# A nanobody against fungal glutaredoxin

The starting design is a nanobody (VHH) that meets a fungal glutaredoxin with all three CDR loops. All structures and effects on binding here come from modeling, and none has been tested experimentally.

Target: MFRPHMMLRSGLAGARRMLSTEMKSALDSAVSSAPVVLFMKGTPEQPQCGFSRNTIQILGYQGVDPKKFAAYNVLEDPELRNGIKEYSSWPTIPQLYINKEFIGGHDIVVSMSESGELADLLEKEDVLVEE

Starting nanobody: QVQLVESGGGLVQAGGSLRLSCAASRSGVVIPVMGWYRQAPGKQRELVADIRYNGRTNYADSVKGRFTIARDNAKNTAYLQMNSLKPEDTAVYYCNAHLLTSRGAELWGQGTQVTVSS

The predicted pose of the binder on its target:
Amino acid sequence: MFRPHMMLRSGLAGARRMLSTEMKSALDSAVSSAPVVLFMKGTPEQPQCGFSRNTIQILGYQGVDPKKFAAYNVLEDPELRNGIKEYSSWPTIPQLYINKEFIGGHDIVVSMSESGELADLLEKEDVLVEE
Amino acid sequence: QVQLVESGGGLVQAGGSLRLSCAASRSGVVIPVMGWYRQAPGKQRELVADIRYNGRTNYADSVKGRFTIARDNAKNTAYLQMNSLKPEDTAVYYCNAHLLTSRGAELWGQGTQVTVSS
């Protein structure tokens, strides 16, 4: 149903290629809302893009703790979609953040998963479901 | 809205077997952990078994070697095969799942009575 989100109000008026103070603050808040944050097309329940779907499935396979996870649907808010790309300096969705650090988009997450680097990072950052 | 649909409980003689099922009502949602807890009258709810999305399992010591948990990720369904049942296994069995949703969700089934008679 409807869920309250990041409030990106009048402070975003006129932002073109650079983030306003209000938009940066709102994105800082979203990135900090959980230890693992995914900006995606659609929701975890109904991904709207194959890259977003695959990224969430990788996180599940790795055992990310749902209590430490938040997702933001960029299709619900065009200002969020454009803002997060400028925030990360990364042109695509999905975008994964772990403990406020931008990790990468879909292809980076896949590569890290295949190499074992993602598993190591998730364990190091203490974001996995307890054994 | 995702719900857990439980089945498979009932009355069985000691030494018998039962198989519990728990299906999430949506197959596309990612569920890192699914499992069962049980609660006998007057006791605290206790873990029986759980299974990770990658297939790793945990079992309570009291059921190791007798119970087997498995899951089908395509159907978001978990199965608990309970063999060599004992009267002390008598309890209400609750499916539990932790979902990767926009805000994370912990879900519980309504519970399934398992009764093991002597």
């Amino acid at each position: 149903m409807f869920r309250p989100h990041m409030m990106l109000r009048s402070g975003l008026a006129g932002a073109r290629r650079m983030l306003s103070t209000e938009m940066k603050s709102a994105l800082d808040s979203a990135v900090s809302s959980a230890p693992v944050v995914l900006f995606m097309k659609g929701t975890p329940e109904q991904p709207q893009c194959g890259f977003s779907r695959n990224t969430i499935q990788i996180l599940g396979y790795q055992g990310v703790d749902p209590k430490k996870f938040a997702a933001y649907n960029v299709l619900e808010d065009p200002e969020l979609r454009n803002g997060i790309k400028e925030y990360s300096s990364w042109p695509t969705i999905p975008q994964l953040y772990i403990n406020k650090e931008f990790i990468g988009g879909h292809d980076i997450v896949v590569s890290m998963s295949e190499s074992g680097e993602l598993a190591d990072l998730l364990e190091k950052e203490d974001v996995l479901v307890e054994e | 809205q995702v719900q857990l649909v439980e089945s498979g409980g009932g009355l069985v003689q000691a030494g018998g077997s039962l198989r519990l099922s728990c299906a999430a009502s949506r197959s596309g949602v990612v569920i890192p952990v699914m499992g069962w807890y049980r609660q006998a009258p007057g006791k605290q709810r206790e873990l029986v078994a759980d299974i990770r999305y990658n297939g790793r399992t945990n079992y309570a010591d009291s059921v190791k070697g007798r119970f087997t948990i498995a899951r089908d990720n395509a159907k978001n369904t978990a199965y608990l095969q309970m063999n060599s049942l004992k009267p002390e296994d008598t309890a209400v069995y609750y499916c539990n799942a932790h979902l990767l949703t926009s805000r994370g969700a912990e879900l519980w089934g309504q519970g399934t009575q398992v009764t093991v008679s002597s």

Numbering is sequential along each chain, not by an antibody scheme.

In CDR1, Val30 rests on the target helix at Ile56, Gln57 and Gly60, while Pro32 meets target Pro66 and Val33 meets target Val129. CDR2 places Tyr53 and Asn54 at the end of that helix. It also reaches the target's C-terminal tail through Arg52 and Arg56. In CDR3, His98 lies against target Pro66, Leu100 covers a hydrophobic patch, Thr101 touches target Glu45, and Ser102 pairs its backbone with target Ala71.

Substitutions are all in the nanobody, and each mutant is made from and compared with the running best.

## Arginine 56 to methionine

Changing arginine 56 to methionine is predicted to weaken binding greatly. In CDR2, Arg56 forms a salt bridge with Glu131, the target's last residue. Methionine is also long and flexible but has no charge, and the mutant finds no reliable pose. The ion pair probably helps hold the acidic tail.

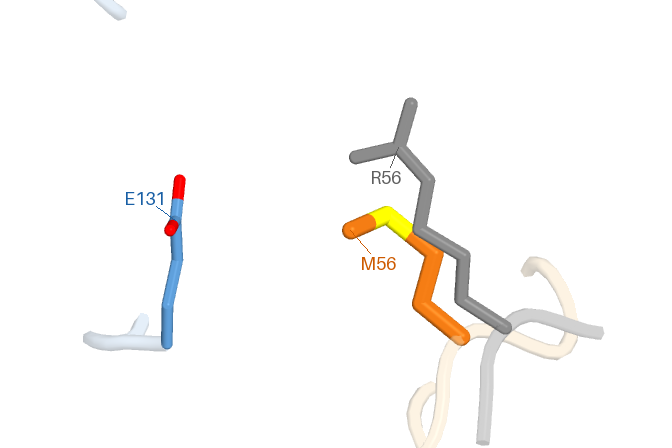
Arginine 56 to methionine beside target Glu131, with the old side chain gray, the new one orange and target residues blue. In every panel, a dashed line is a polar contact in that particular model; the text follows the consensus of the predictions, so the two can differ.

## Leucine 99 to phenylalanine

With leucine 99 changed to phenylalanine, the mutant ranks far lower. Leu99 in CDR3 only grazes target Pro66, so lost contact hardly explains why the complex can no longer be modeled with confidence. A rigid ring may disturb the loop's own packing.

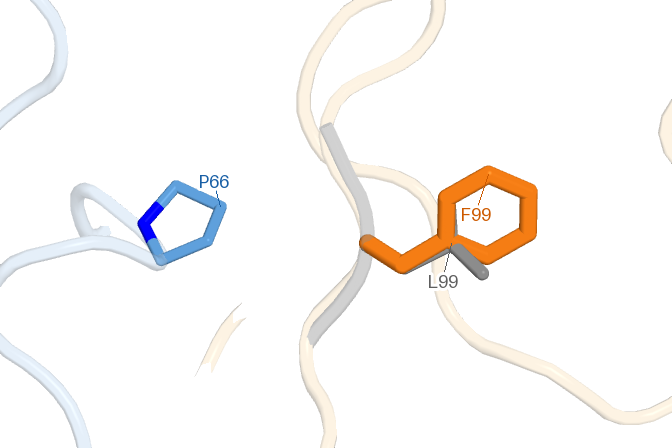
Leucine 99 to phenylalanine, with target Pro66.

## Valine 30 to phenylalanine and histidine 98 to lysine

Together, valine 30 to phenylalanine and histidine 98 to lysine score far below the running best, with no dependable pose. Phenylalanine could crowd the target helix where Val30 meets Ile56, Gln57 and Gly60. Lysine brings a charge to where His98 meets the nonpolar ring of target Pro66. Either or both could be responsible.

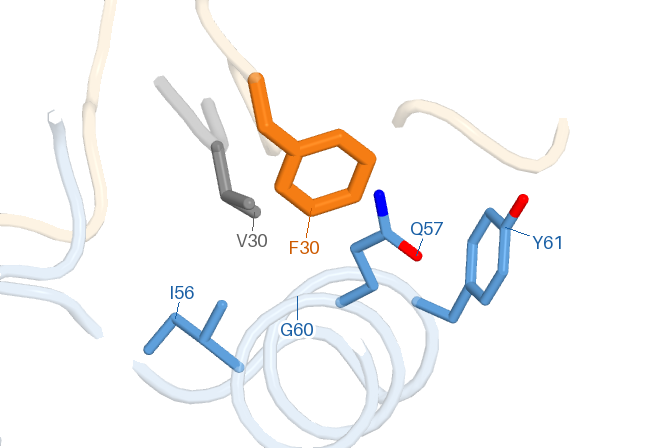
Valine 30 to phenylalanine, with target Ile56, Gln57, Gly60 and Tyr61.

## Asparagine 54 to aspartate

Predicted affinity is much lower for asparagine 54 to aspartate. Asn54 in CDR2 lies against target Tyr61, and the mutant's placement is uncertain. Aspartate keeps the shape but adds a negative charge, which may be unwelcome on a loop that also engages the acidic tail.

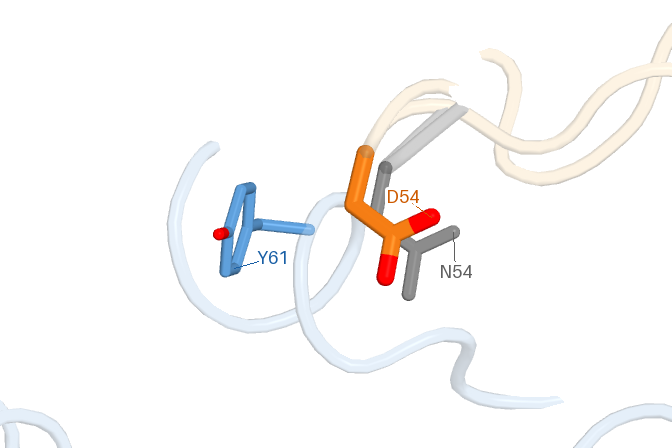
Asparagine 54 to aspartate, with target Tyr61.

## Asparagine 54 to arginine

Asparagine 54 to arginine ranks lower. Arg54 keeps the contact with target Tyr61 and adds a hydrogen bond to it, so the contacts do not explain the decline. Since both charged replacements lose, a compact neutral side chain seems to suit this position.

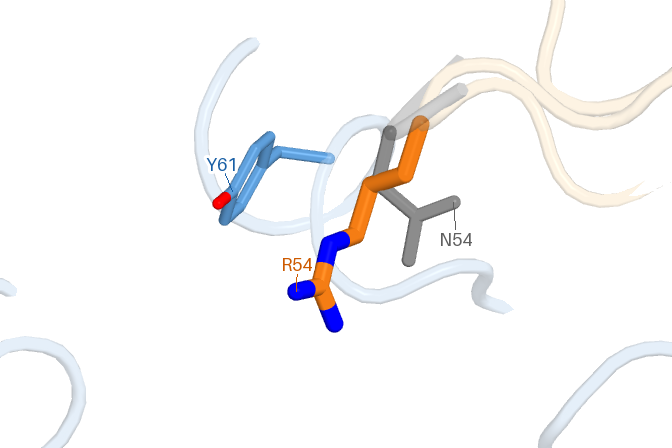
Asparagine 54 to arginine, with target Tyr61.

## Tyrosine 53 to threonine and serine 102 to valine

Predicted binding is much weaker when tyrosine 53 to threonine is combined with serine 102 to valine, and no trustworthy pose emerges. Threonine may be too short to cover target Gly60 and Tyr61 as Tyr53 does. Valine adds a branch beside the backbone hydrogen bond between Ser102 and target Ala71. This mutant cannot separate the two effects.

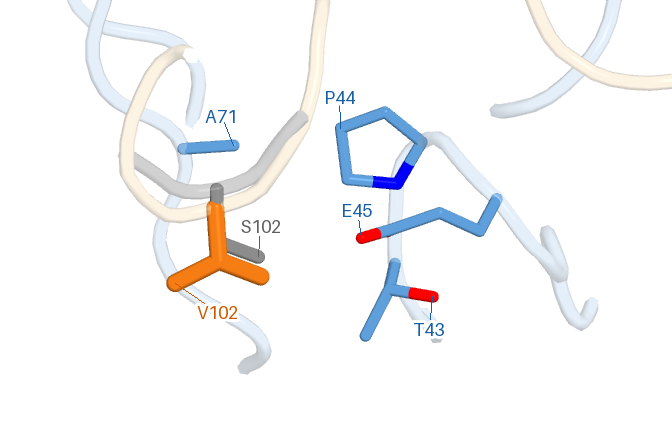
Serine 102 to valine, with target Thr43, Pro44, Glu45 and Ala71.

## Leucine 99 to valine and threonine 101 to leucine

The pairing of leucine 99 to valine with threonine 101 to leucine ranks higher and becomes the running best. Val99 still only brushes target Pro66, and Leu101 takes over threonine's contact with target Glu45. Nanobody Val30 loses its contact with target Gly60.

No new contact accounts for the gain. Leucine may cover the aliphatic part of Glu45 better, or valine may settle CDR3, but neither substitution is tested alone. Both are carried forward.

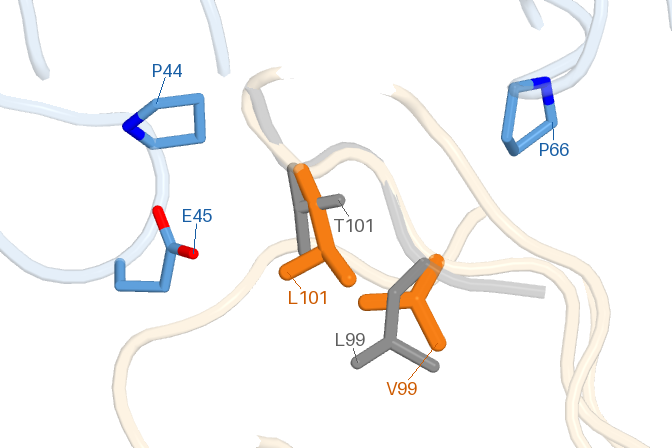
Threonine 101 to leucine and leucine 99 to valine, with target Pro44, Glu45 and Pro66.

## Glycine 104 to glutamate

Glycine 104 to glutamate scores far below the running best. Gly104 in CDR3 lightly touches target Pro66 and Phe69, whereas Glu104 makes no stable contact. The backbone hydrogen bond from nanobody Ser102 to target Ala71 also disappears. Glycine probably allows a close approach or a backbone shape that glutamate cannot match.

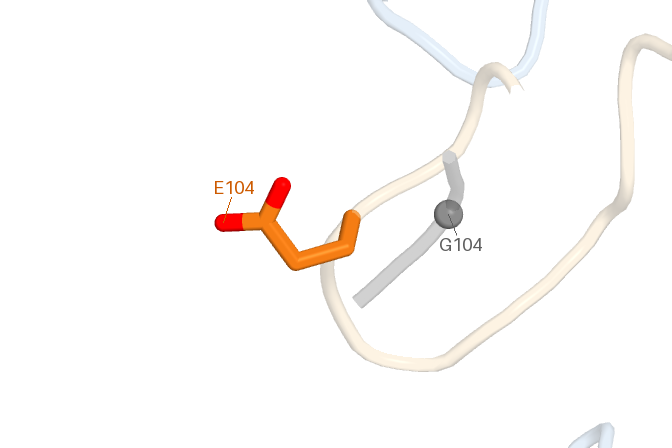
Glycine 104 to glutamate, with the old binder laid onto the new pose and no target residue near enough to draw.

## Leucine 100 to methionine and serine 102 to histidine

Leucine 100 to methionine, made with serine 102 to histidine, is predicted to weaken binding. Leu100 covers target Ile56, Leu59, Pro66 and Phe69, and Met100 keeps all but Leu59. His102 retains the backbone bond to target Ala71. Elsewhere, nanobody Val30 loses target Ile56, while nanobody Arg52 gains a hydrogen bond to the backbone of target Val129.

Looser hydrophobic packing is a plausible cause, though histidine may contribute.

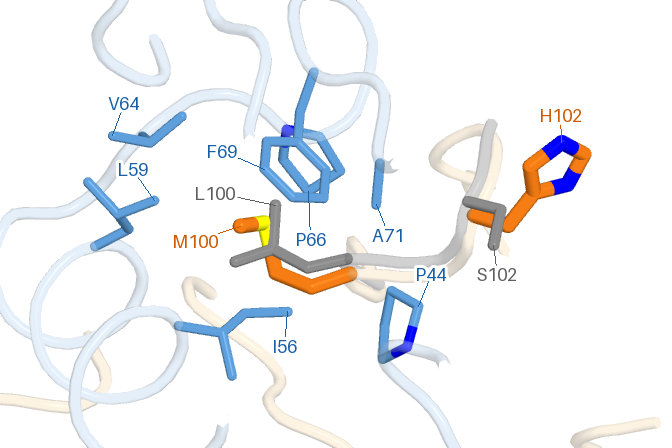
Leucine 100 to methionine and serine 102 to histidine, with target Pro44, Ile56, Leu59, Val64, Pro66, Phe69 and Ala71.

## Serine 102 to leucine

For serine 102 to leucine, predicted affinity is far lower and the docking is unreliable. Ser102 bonds to target Ala71 through its backbone, which leucine could in principle also do. The bulky aliphatic side chain may prevent that close approach.

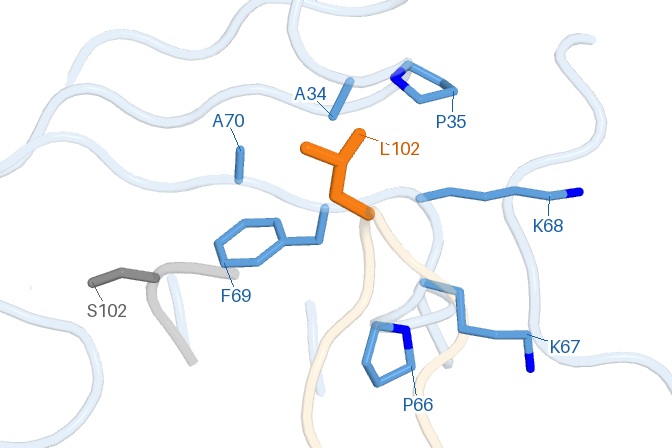
Serine 102 to leucine laid onto the earlier design's pose, with target Ala34, Pro35, Pro66, Lys67, Lys68, Phe69 and Ala70.

## Valine 99 to serine

The valine 99 to serine mutant ranks much lower and has no convincing pose, although Val99 hardly reaches target Pro66. Leucine and valine are accepted here while phenylalanine and serine are not, suggesting that CDR3 needs a medium-sized aliphatic residue to hold its shape.

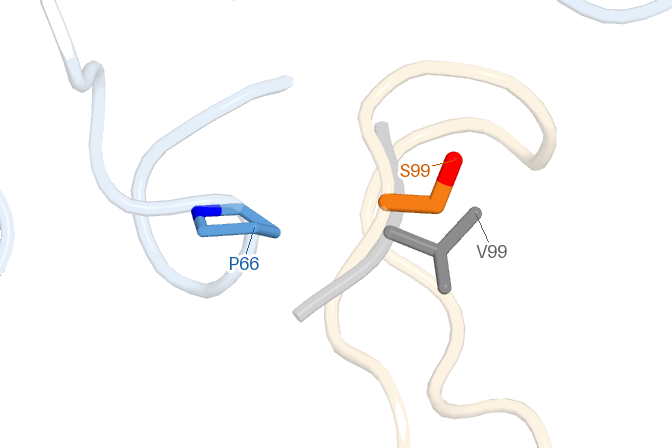
Valine 99 to serine, with target Pro66.

## Serine 102 to isoleucine

Serine 102 to isoleucine makes predicted binding far weaker. The arrangement that pairs this residue with target Ala71 is no longer modeled reliably. As with leucine, aliphatic bulk may fit poorly beside the target's strand.

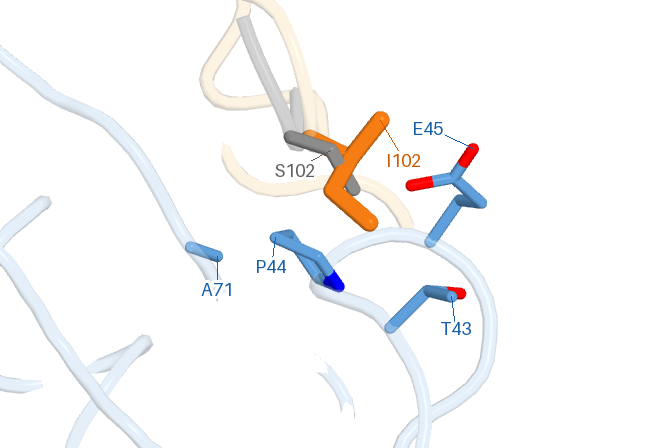
Serine 102 to isoleucine, with target Thr43, Pro44, Glu45 and Ala71.

## Arginine 52 to isoleucine

Changing arginine 52 to isoleucine gives a mutant that scores far below the running best, with an uncertain pose. Arg52 in CDR2 hydrogen-bonds to the backbone of target Glu130. Isoleucine's side chain has neither the reach nor a donor, so another hold on the tail is probably lost.

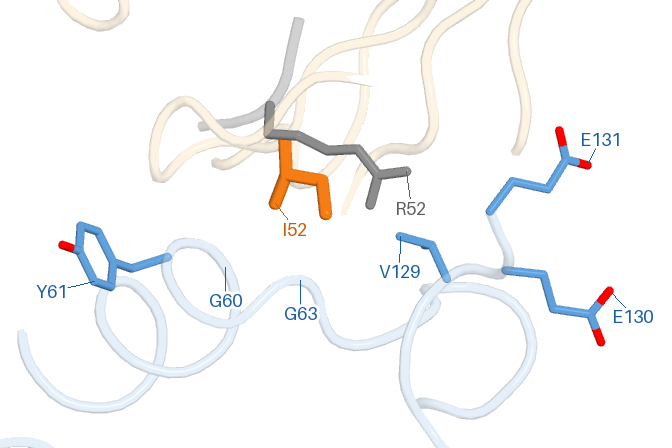
Arginine 52 to isoleucine, with target Gly60, Tyr61, Gly63, Val129, Glu130 and Glu131.

## Serine 102 to valine

On its own, serine 102 to valine ranks far lower. Val102 keeps the backbone bond to target Ala71 and gains contact with target Thr43, so the contacts leave the drop unexplained, though the branch may strain the fit. This substitution could account for the earlier loss alongside Thr53, leaving threonine's own effect unknown.

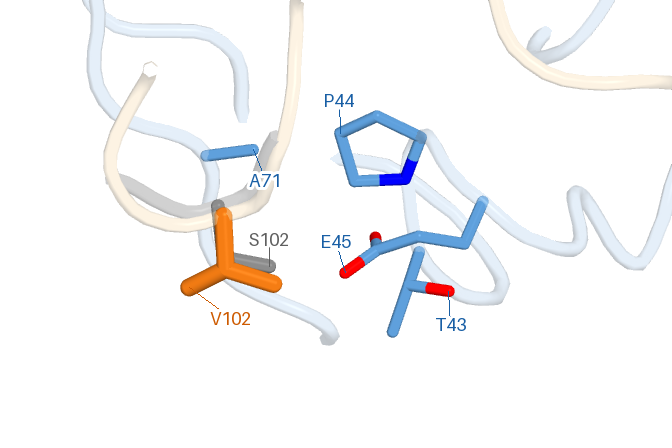
Serine 102 to valine, with target Thr43, Pro44, Glu45 and Ala71.

## Tyrosine 53 to methionine

Tyrosine 53 to methionine is predicted to strengthen binding, and Met53 joins the running best. It lies on target Gly60 and Tyr61 just as tyrosine does, so no new partner explains the gain. Glycine leaves the helix backbone exposed, and a flexible nonpolar chain may settle there more closely than a rigid ring.

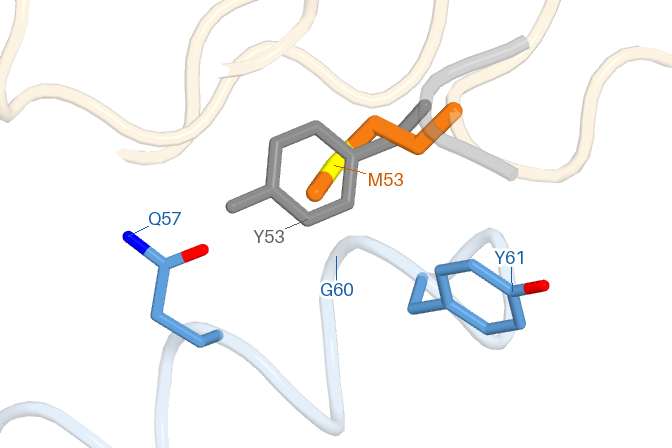
Tyrosine 53 to methionine, with target Gln57, Gly60 and Tyr61.

## Histidine 98 to leucine

Predicted affinity is higher with histidine 98 to leucine, which is carried forward. His98 meets only target Pro66, while Leu98 also reaches target Val129. Both partners are nonpolar, so leucine probably suits them better than a polar ring does, and it links CDR3 to the tail.

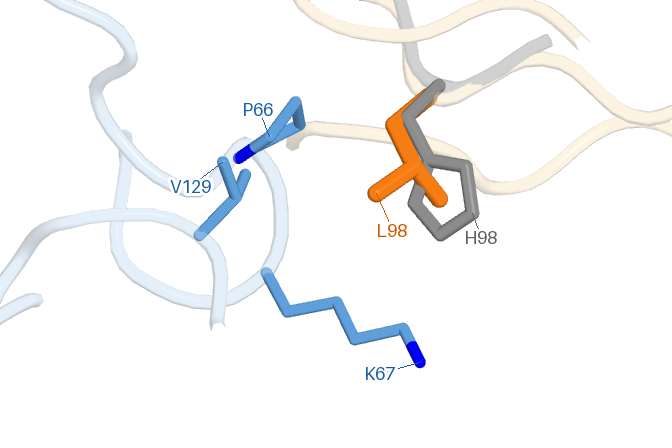
Histidine 98 to leucine, with target Pro66, Lys67 and Val129.

## Serine 102 to alanine

Serine 102 to alanine leaves predicted binding essentially unchanged, and the running best keeps serine. Ala102 touches target Pro44, while the backbone bond to target Ala71 is no longer seen. Serine's hydroxyl appears dispensable, and small size seems more important. Size is not the whole explanation, however, since the mutant containing histidine loses less than those with valine, leucine or isoleucine.

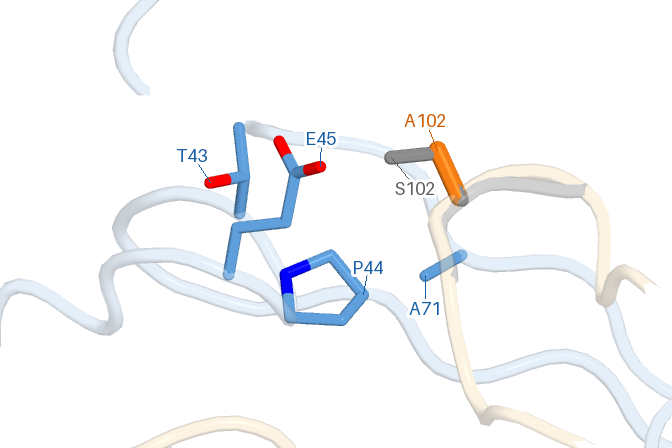
Serine 102 to alanine, with target Thr43, Pro44, Glu45 and Ala71.

## The final design

The best design overall carries tyrosine 53 to methionine, histidine 98 to leucine, leucine 99 to valine and threonine 101 to leucine. It ranks far higher than the start, and its interface is predicted with confidence.

Final nanobody: QVQLVESGGGLVQAGGSLRLSCAASRSGVVIPVMGWYRQAPGKQRELVADIRMNGRTNYADSVKGRFTIARDNAKNTAYLQMNSLKPEDTAVYYCNALVLLSRGAELWGQGTQVTVSS

Several unchanged residues also make contacts in this model. Nanobody Val29 meets target Glu45, and nanobody Arg103 lies against target Ala70 and Tyr72, hydrogen-bonding to the latter. Nanobody Gly104 pairs its backbone with target Phe69, and nanobody Glu106 forms a salt bridge with target Lys67.

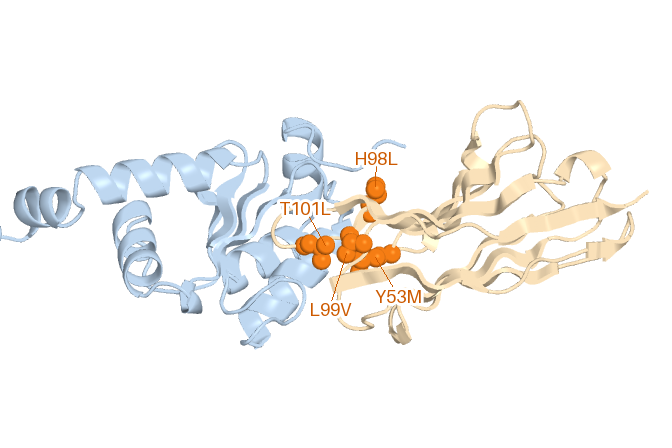
The final complex, with the target pale blue, the binder pale orange and side chains that differ from the start as orange spheres.

## What this target wants

The predictions favor a nonpolar center, with nanobody Leu100 on target Ile56, Leu59, Pro66 and Phe69, and nanobody Leu98 spanning target Pro66 and Val129. Along the target helix, they favor flexible methionine at nanobody position 53 and neutral asparagine at 54. Nanobody Val30 and the combination of Val99 and Leu101 belong to the favored design, though Val30 and Leu101 are never varied alone.

At the acidic tail, the models favor keeping nanobody Arg52 and Arg56 for their hydrogen bond and salt bridge. Beside the target strand from Phe69 to Tyr72, they favor serine or alanine at nanobody position 102 and glycine at 104.

In the nanobody, the predictions argue against nonpolar replacements for those arginines, a charge at 54, phenylalanine or serine at 99, branched aliphatic side chains at 102, and glutamate at 104.